# Substitutions in a nanobody against glycerol-3-phosphate cytidylyltransferase

The target is bacterial glycerol-3-phosphate cytidylyltransferase: MYKIGYTQGVFDMFHIGHLKLINRAKKQCETLIVGVNSDNLVKKYKKKTPVIGELERAEIVRNLKSVDECIIVSTLDKVELCNKYQFDVVFIGDDWKGNKRWIQTEKDLEKCGKGVKVVYLPYTPNISSTILRSEKHCIKQV

The starting nanobody, numbered sequentially along its chain, is: QVQLQESGGGLVQAGGSLRLSCAASGSFLQIGVMGWYRQAPGKQREFVAISLTRLMIPAGSVKGRFTISRDNAKNTVYLQMNSLEPEDTAVYYCNVEGGAGEYWGQGTQVTVSA

Predicted starting complex, target first:
Amino acid sequence: MYKIGYTQGVFDMFHIGHLKLINRAKKQCETLIVGVNSDNLVKKYKKKTPVIGELERAEIVRNLKSVDECIIVSTLDKVELCNKYQFDVVFIGDDWKGNKRWIQTEKDLEKCGKGVKVVYLPYTPNISSTILRSEKHCIKQV
Amino acid sequence: QVQLQESGGGLVQAGGSLRLSCAASGSFLQIGVMGWYRQAPGKQREFVAISLTRLMIPAGSVKGRFTISRDNAKNTVYLQMNSLEPEDTAVYYCNVEGGAGEYWGQGTQVTVSA
């Protein structure tokens, strides 16, 4: 059981995959901080604007029972974030396991503070903001 | 716009205490992160303490001497500074991050005499 856990995402068009990830993260820490990417941050690295603005995305996330703290963040740099918010673990969906950026992030976080861990959690791979933006998700209902 | 009103700075002898306060007001604000930074002459501004809605994070250099607290209903953050040392002499800045912006107070001088 970690003391302070952190997870970050866009959380655009919030769905059950987001909720399950957050709930799984909370089960492994006493206090869960969730970072919601700012509109400008998403535009910078995805070159797309989220469907739902950052204030509304954060309001939804902050009201989840598993979320102890919700912040809007303007960086992907987990070292910068861990130095400021002093979390002990970063949770991320296992769809990122093996990703080059996250392998480097793991190495960088080992040097942060007392050594910040990265934990990969099961993630529902068939639901995402990209899928929800297309009509295909809604059309495939049985 | 968010407006920040800082108070509580001043001159104090080493070993003494001060309590800073910073009230945020304005037409809109979701205030997620409030805190204090300080800048001594000739040095870079440094982190002192931040408060999320319930989680309080002091910098290691002031842990045990400074306590941050927050009244969410009043959008006000406090910094209780105990066992003050001359090295704590600096301009202390209130900082608020939340919604679509980041805001800084004008700063309040804290001077700790030997």
């Amino acid at each position: 059981m970690y003391k302070i856990g952190y997870t970050q995402g866009v959380f655009d068009m919030f769905h059950i995959g987001h909720l399950k990830l957050i709930n799984r993260a909370k089960k492994q820490c006493e206090t869960l901080i969730v970072g919601v990417n700012s509109d400008n941050l998403v535009k910078k690295y995805k070159k797309k604007t989220p469907v739902i603005g950052e204030l509304e995305r954060a309001e939804i996330v902050r009201n989840l029972k598993s979320v102890d703290e919700c912040i809007i963040v303007s960086t992907l740099d987990k070292v910068e974030l861990c130095n400021k918010y002093q979390f002990d673990v970063v949770f991320i969906g296992d769809d990122w396991k093996g990703n080059k950026r996250w392998i480097q992030t793991e190495k960088d976080l080992e040097k942060c503070g007392k050594g910040v861990k990265v934990v990969y959690l099961p993630y529902t791979p068939n639901i995402s903001s990209t899928i929800l933006r297309s009509e295909k998700h809604c059309i495939k209902q049985v | 716009q968010v407006q920040l009103q800082e108070s509580g700075g001043g001159l104090v002898q080493a070993g003494g205490s001060l309590r800073l306060s910073c009230a945020a007001s304005g037409s809109f604000l979701q205030i997620g992160v409030m805190g204090w930074y300080r800048q001594a002459p000739g040095k870079q501004r440094e982190f002192v303490a931040i408060s999320l809605t319930r989680l309080m994070i002091p910098a290691g250099s002031v842990k045990g001497r400074f306590t941050i607290s927050r009244d969410n209903a009043k959008n006000t953050v406090y910094l209780q500074m105990n066992s003050l040392e001359p090295e704590d002499t600096a301009v202390y800045y209130c900082n608020v991050e939340g919604g679509a912006g980041e805001y800084w107070g004008q700063g309040t001088q804290v001077t700790v005499s030997a």

All structures and binding outcomes here are computed predictions, untested by experiment.

## The CDR1 and CDR2 face

The first candidate is V33->L/I50->D. In the starting binder, V33 rests against target I71 and Y85, and I50 against K84 and Y85. Prediction places the pair far below the parent, the best design so far. No reliable pose emerges, although a carboxylate plausibly suits this largely nonpolar contact poorly.

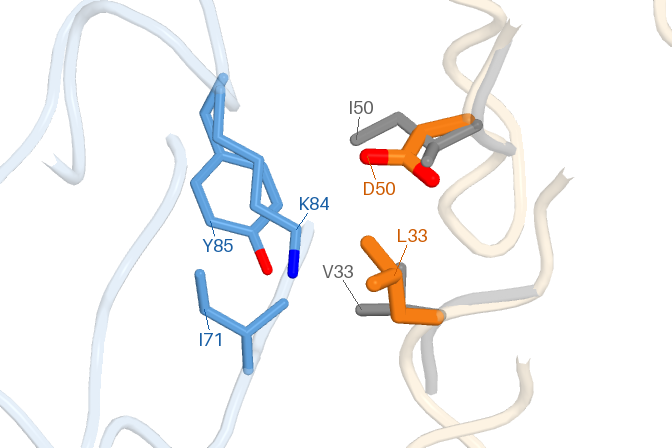
V33->L/I50->D overlaid on the parent's pose near target I71, K84 and Y85, with old side chains gray, new ones orange and target residues blue. Here and below, any dashes link polar atoms that lie close in one sampled model; the text follows the consensus of the predictions, so the two can differ.

## The CDR3 loop

G98->K/A100->S replaces a glycine with no stable contact and an alanine that grazes target E54 and L55. It produces tighter predicted binding and becomes the parent. Binder S100 hydrogen-bonds to E54 through both backbone and side chain, while K98 finds no steady partner. The hydroxyl, a good donor to a carboxylate, is the likelier contributor, but neither substitution is tested alone.

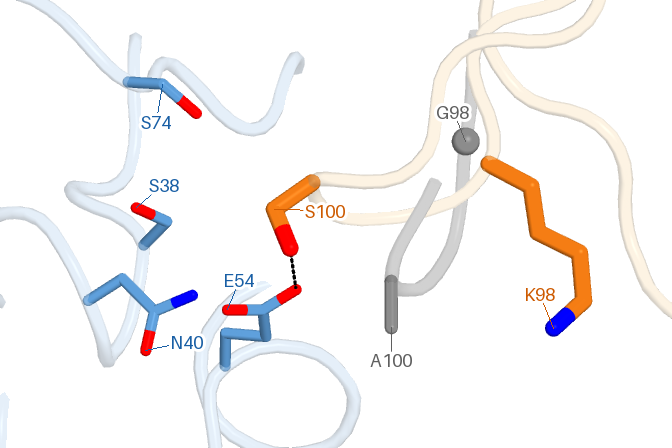
G98->K/A100->S near target S38, E54 and S74, with the old binder overlaid on the new pose.

## CDR2 along the target strand

In T53->V/L55->F, both original residues form backbone hydrogen bonds to target E69. T53 adds a side-chain bond to it, and L55 lies against target I4, I33 and E69. The variant shows greatly reduced predicted binding. The backbone bonds survive, but the hydroxyl bond and the I33 contact disappear. The rigid ring may fit less well than leucine, or branched, nonpolar valine may sit badly beside E69.

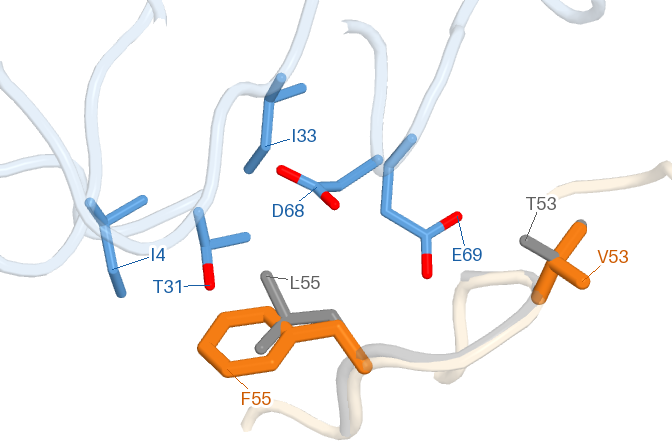
T53->V/L55->F beside target I4, I33 and E69.

L52->M/P58->L alters a leucine nestled among target I33, E69, I71 and Y85 and a proline that brushes Q86. Modelling ranks it below the parent. M52 loses I71 and L58 has no lasting contact, although binder F47 gains target Q86 and binder E102 pairs with K84. Flexible methionine perhaps fills the hydrophobic site less snugly.

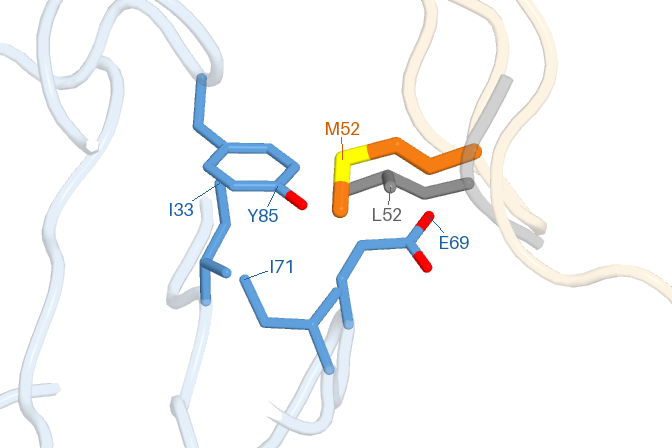
L52->M among target I33, E69, I71 and Y85.

L52->W/R54->E changes the same leucine along with R54, which leans on target D68, hydrogen-bonds to its backbone and makes a main-chain bond to E69. This candidate produces far looser predicted binding, with no dependable pose. Tryptophan may be too large for the site, and glutamate would bring a negative charge beside two acidic target residues.

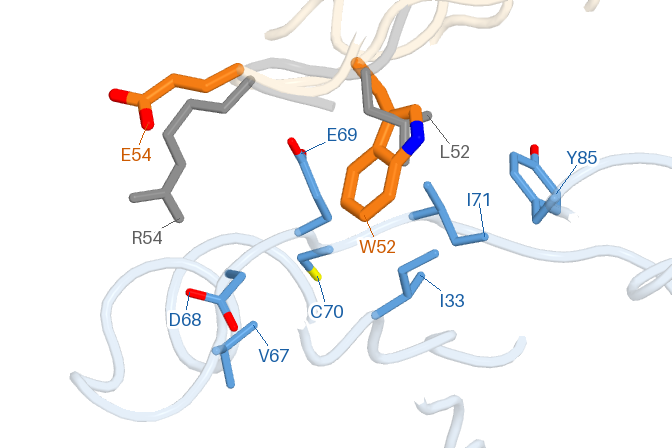
L52->W/R54->E overlaid on the parent's pose near target D68, E69, I71 and Y85.

R54->L/I57->D replaces that arginine and an isoleucine lying against target Y85 and Q86. The variant shows sharply reduced binding in the model. L54 keeps only the backbone bond to E69, and D57 disengages, though binder P58 now meets Y85. Losing both the polar hold on D68 and nonpolar cover for Y85 probably accounts for the decline.

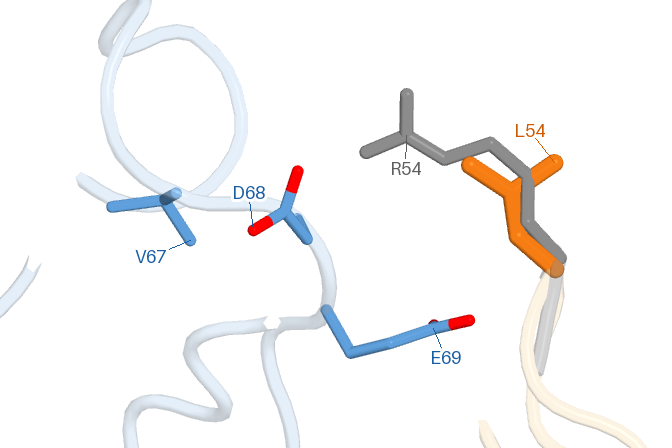
R54->L beside target V67, D68 and E69.

T53->A/G101->V removes the threonine bonded twice to target E69 and a glycine without a steady partner. Prediction places it above the parent, and both substitutions are carried forward. A53 retains the backbone bond, V101 makes no stable contact, and binder R54 loses its packing against D68. These contacts do not explain the gain, but they suggest that the hydroxyl at position 53 is dispensable.

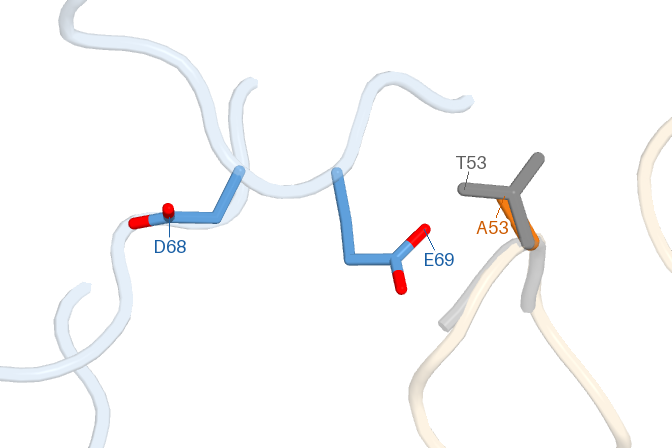
T53->A beside target D68 and E69.

## Contacts across CDR2 and CDR3

In the new parent, P58 makes a backbone hydrogen bond to target Q86, and E97 forms a salt bridge with K84. P58->F/E97->L produces looser computed binding. Both interactions give way to glancing contacts, and binder L52 slips from I71. Leucine cannot balance the lysine's charge, a likely cost, though the phenylalanine may share responsibility.

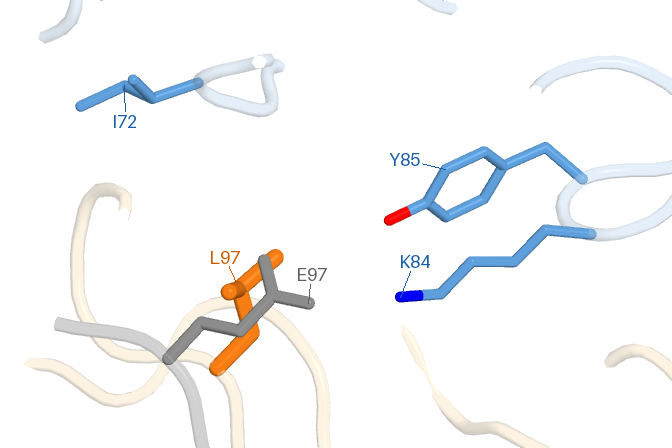
E97->L near target I72, K84 and Y85.

I50->L/S100->A exchanges the isoleucine against target K84 and Y85 and the serine bonded to E54. The variant shows reduced predicted binding. L50 keeps the same partners, whereas A100 merely skims target S38, E54, I72 and S74. The missing hydrogen bonds offer the simplest explanation, although leucine's different shape could also matter.

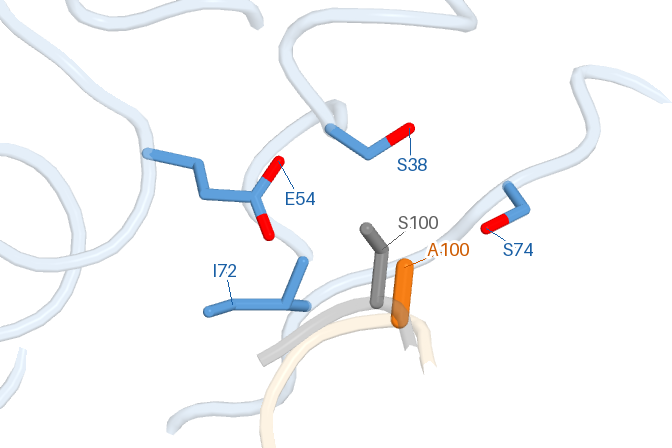
S100->A near target S38, E54, I72 and S74.

I50->K/S100->T acts on the same two residues and their contacts with target K84, Y85 and E54. The computation puts it far below the parent. K50 keeps its packing and bonds to the backbone of K84, and binder L55 gains I4, but T100 loses E54 and binder L52 loses I71. Lysine may be unfavorable next to another lysine, and threonine's extra methyl may misalign the hydroxyl.

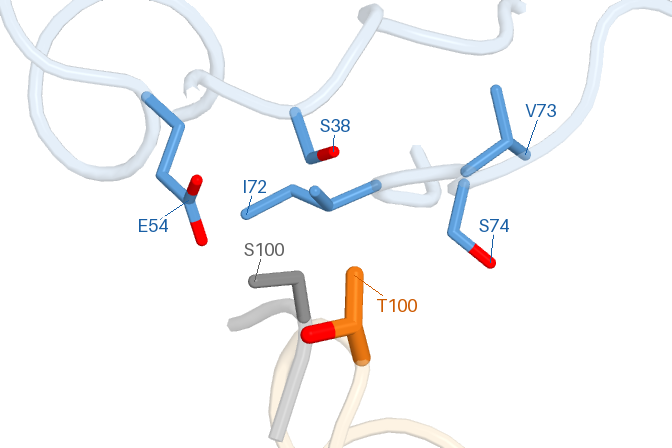
S100->T near target S38, E54 and I72.

R54->H/G99->I replaces the arginine bonded to target D68 and E69 and a glycine lightly touching E54, L55 and I72. It produces much looser modelled binding. I99 settles against target L55 and I72, yet H54 loses D68, binder S100 loses its backbone bond to E54, and binder L52 leaves I71. Histidine probably lacks arginine's reach, while added bulk at position 99 may displace the loop.

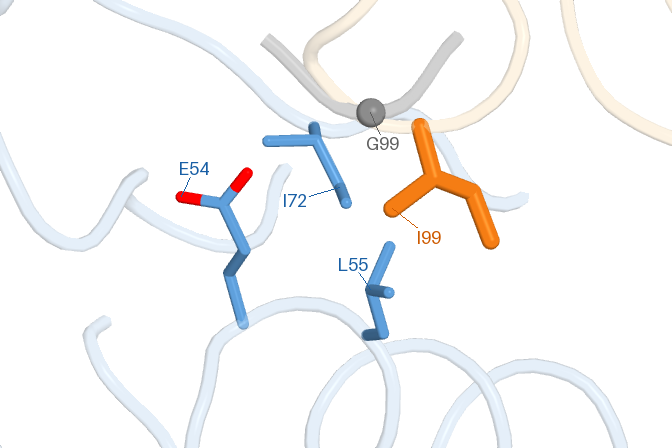
G99->I beside target E54, L55 and I72.

## CDR1 and the interface rim

Q30->F/A59->L involves two marginal contacts, binder Q30 with target E59 and R62, and binder A59 with Q86. The variant shows weaker predicted binding. F30 lies against R62 and binder F47 gains K84, while L59 has no steady partner. The contacts leave the decline unexplained.

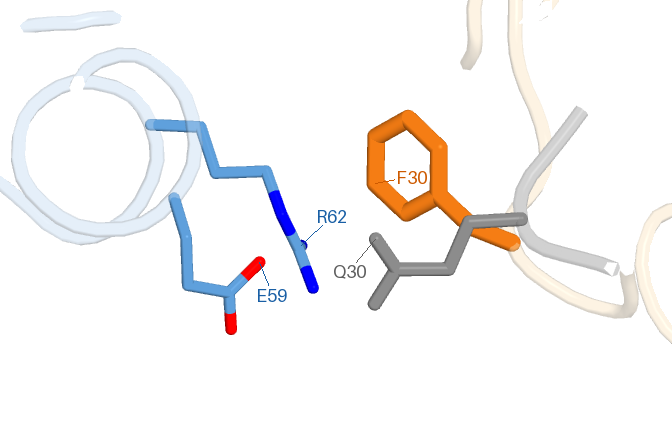
Q30->F beside target E59 and R62.

I31->H/V33->N changes an isoleucine with no stable contact and a valine that now only grazes target I71 and Y85. Prediction ranks it above the parent, which it replaces. H31 hydrogen-bonds to target E59 and rests on R62, while N33 just reaches I71. Binder F47 takes over the K84 contact from I50, and binder L55 gains target T31. A ring that can both hydrogen-bond and lie against arginine plausibly suits this charged helix, though its effect cannot be separated from that of N33.

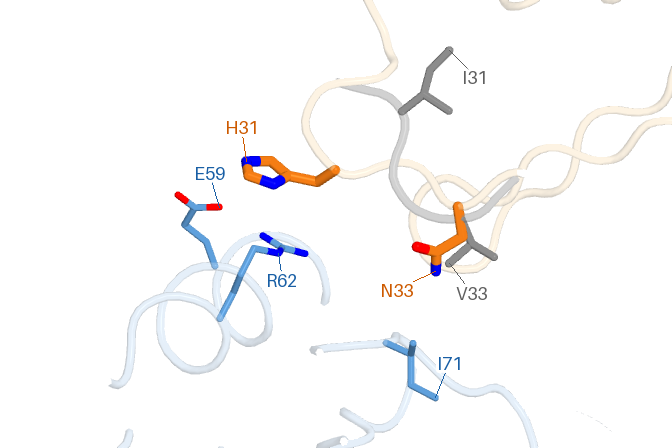
I31->H/V33->N near target E59, R62 and I71, with the old binder overlaid on the new pose.

L29->G/E102->Q alters two binder residues that lack consistent target contacts. It produces roughly equivalent predicted binding, and the parent is retained. Neither new residue engages the target, which probably explains the tolerance.

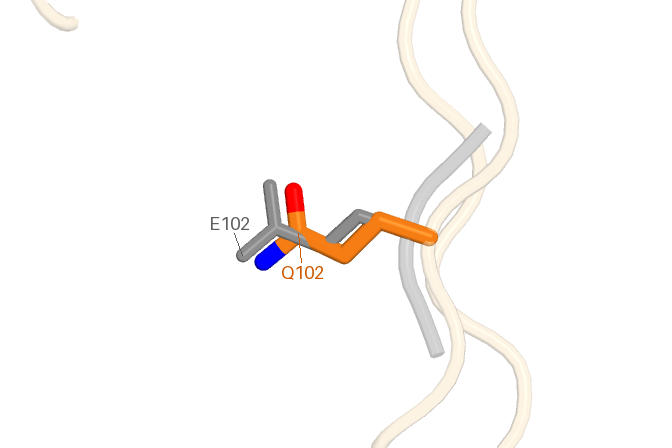
E102->Q, with no target residue close enough to be drawn.

## The patch around target I71 and Y85

N33->A/L52->Y replaces the asparagine near target I71 and the leucine against E69, I71 and Y85. The variant shows greatly reduced computed binding. A33 brushes Y85, while Y52 contacts target I33 and Y85 and bonds to the latter's backbone, giving up E69 and I71. Despite some new packing elsewhere, binder Y37 and F47 lose K84, and R54 loses its salt bridge to D68. The larger ring may shift the binder out of position.

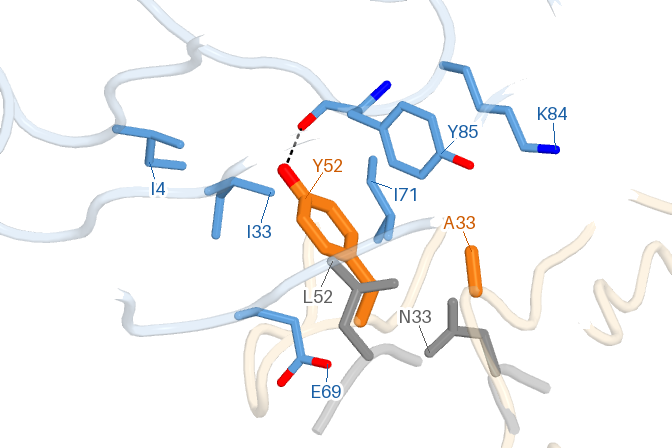
N33->A/L52->Y near target I33, E69, I71, K84 and Y85.

## The complete interface

The best design carries I31->H/V33->N/T53->A/G98->K/A100->S/G101->V and is predicted to bind far better than the starting nanobody, with a confidently modelled interface.

Its sequence is: QVQLQESGGGLVQAGGSLRLSCAASGSFLQHGNMGWYRQAPGKQREFVAISLARLMIPAGSVKGRFTISRDNAKNTVYLQMNSLEPEDTAVYYCNVEKGSVEYWGQGTQVTVSA

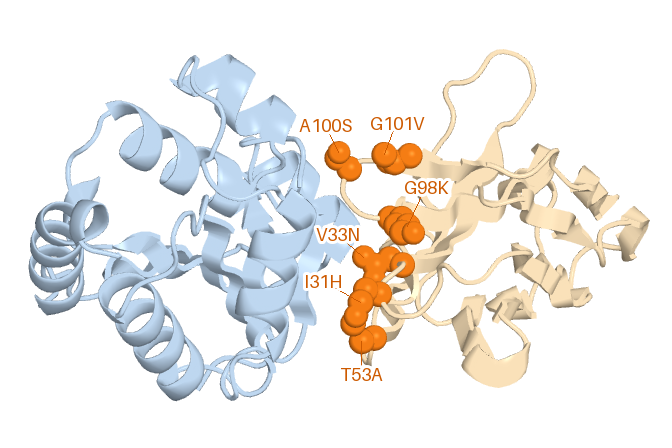
The final complex, with the target pale blue, the binder pale orange and side chains that differ from the start as orange spheres.

The predictions favor an aliphatic CDR2 core, in which binder I50, L52, L55 and I57 together cover target T31, I33, I71 and Y85. Beside it, binder positions 53 to 55 make backbone bonds to E69, with alanine sufficient at 53 and arginine preferred at 54 for target D68. Polar partners surround this core: binder H31 for target E59, S100 for E54, and E97 for K84, which framework Y37 and F47 also engage.

The predictions disfavor aromatic residues at binder positions 52 and 55, charges at 50 and 57, bulk at 99, and replacement of R54, E97 or S100. Because every candidate changes two residues, these preferences for individual positions remain inferences.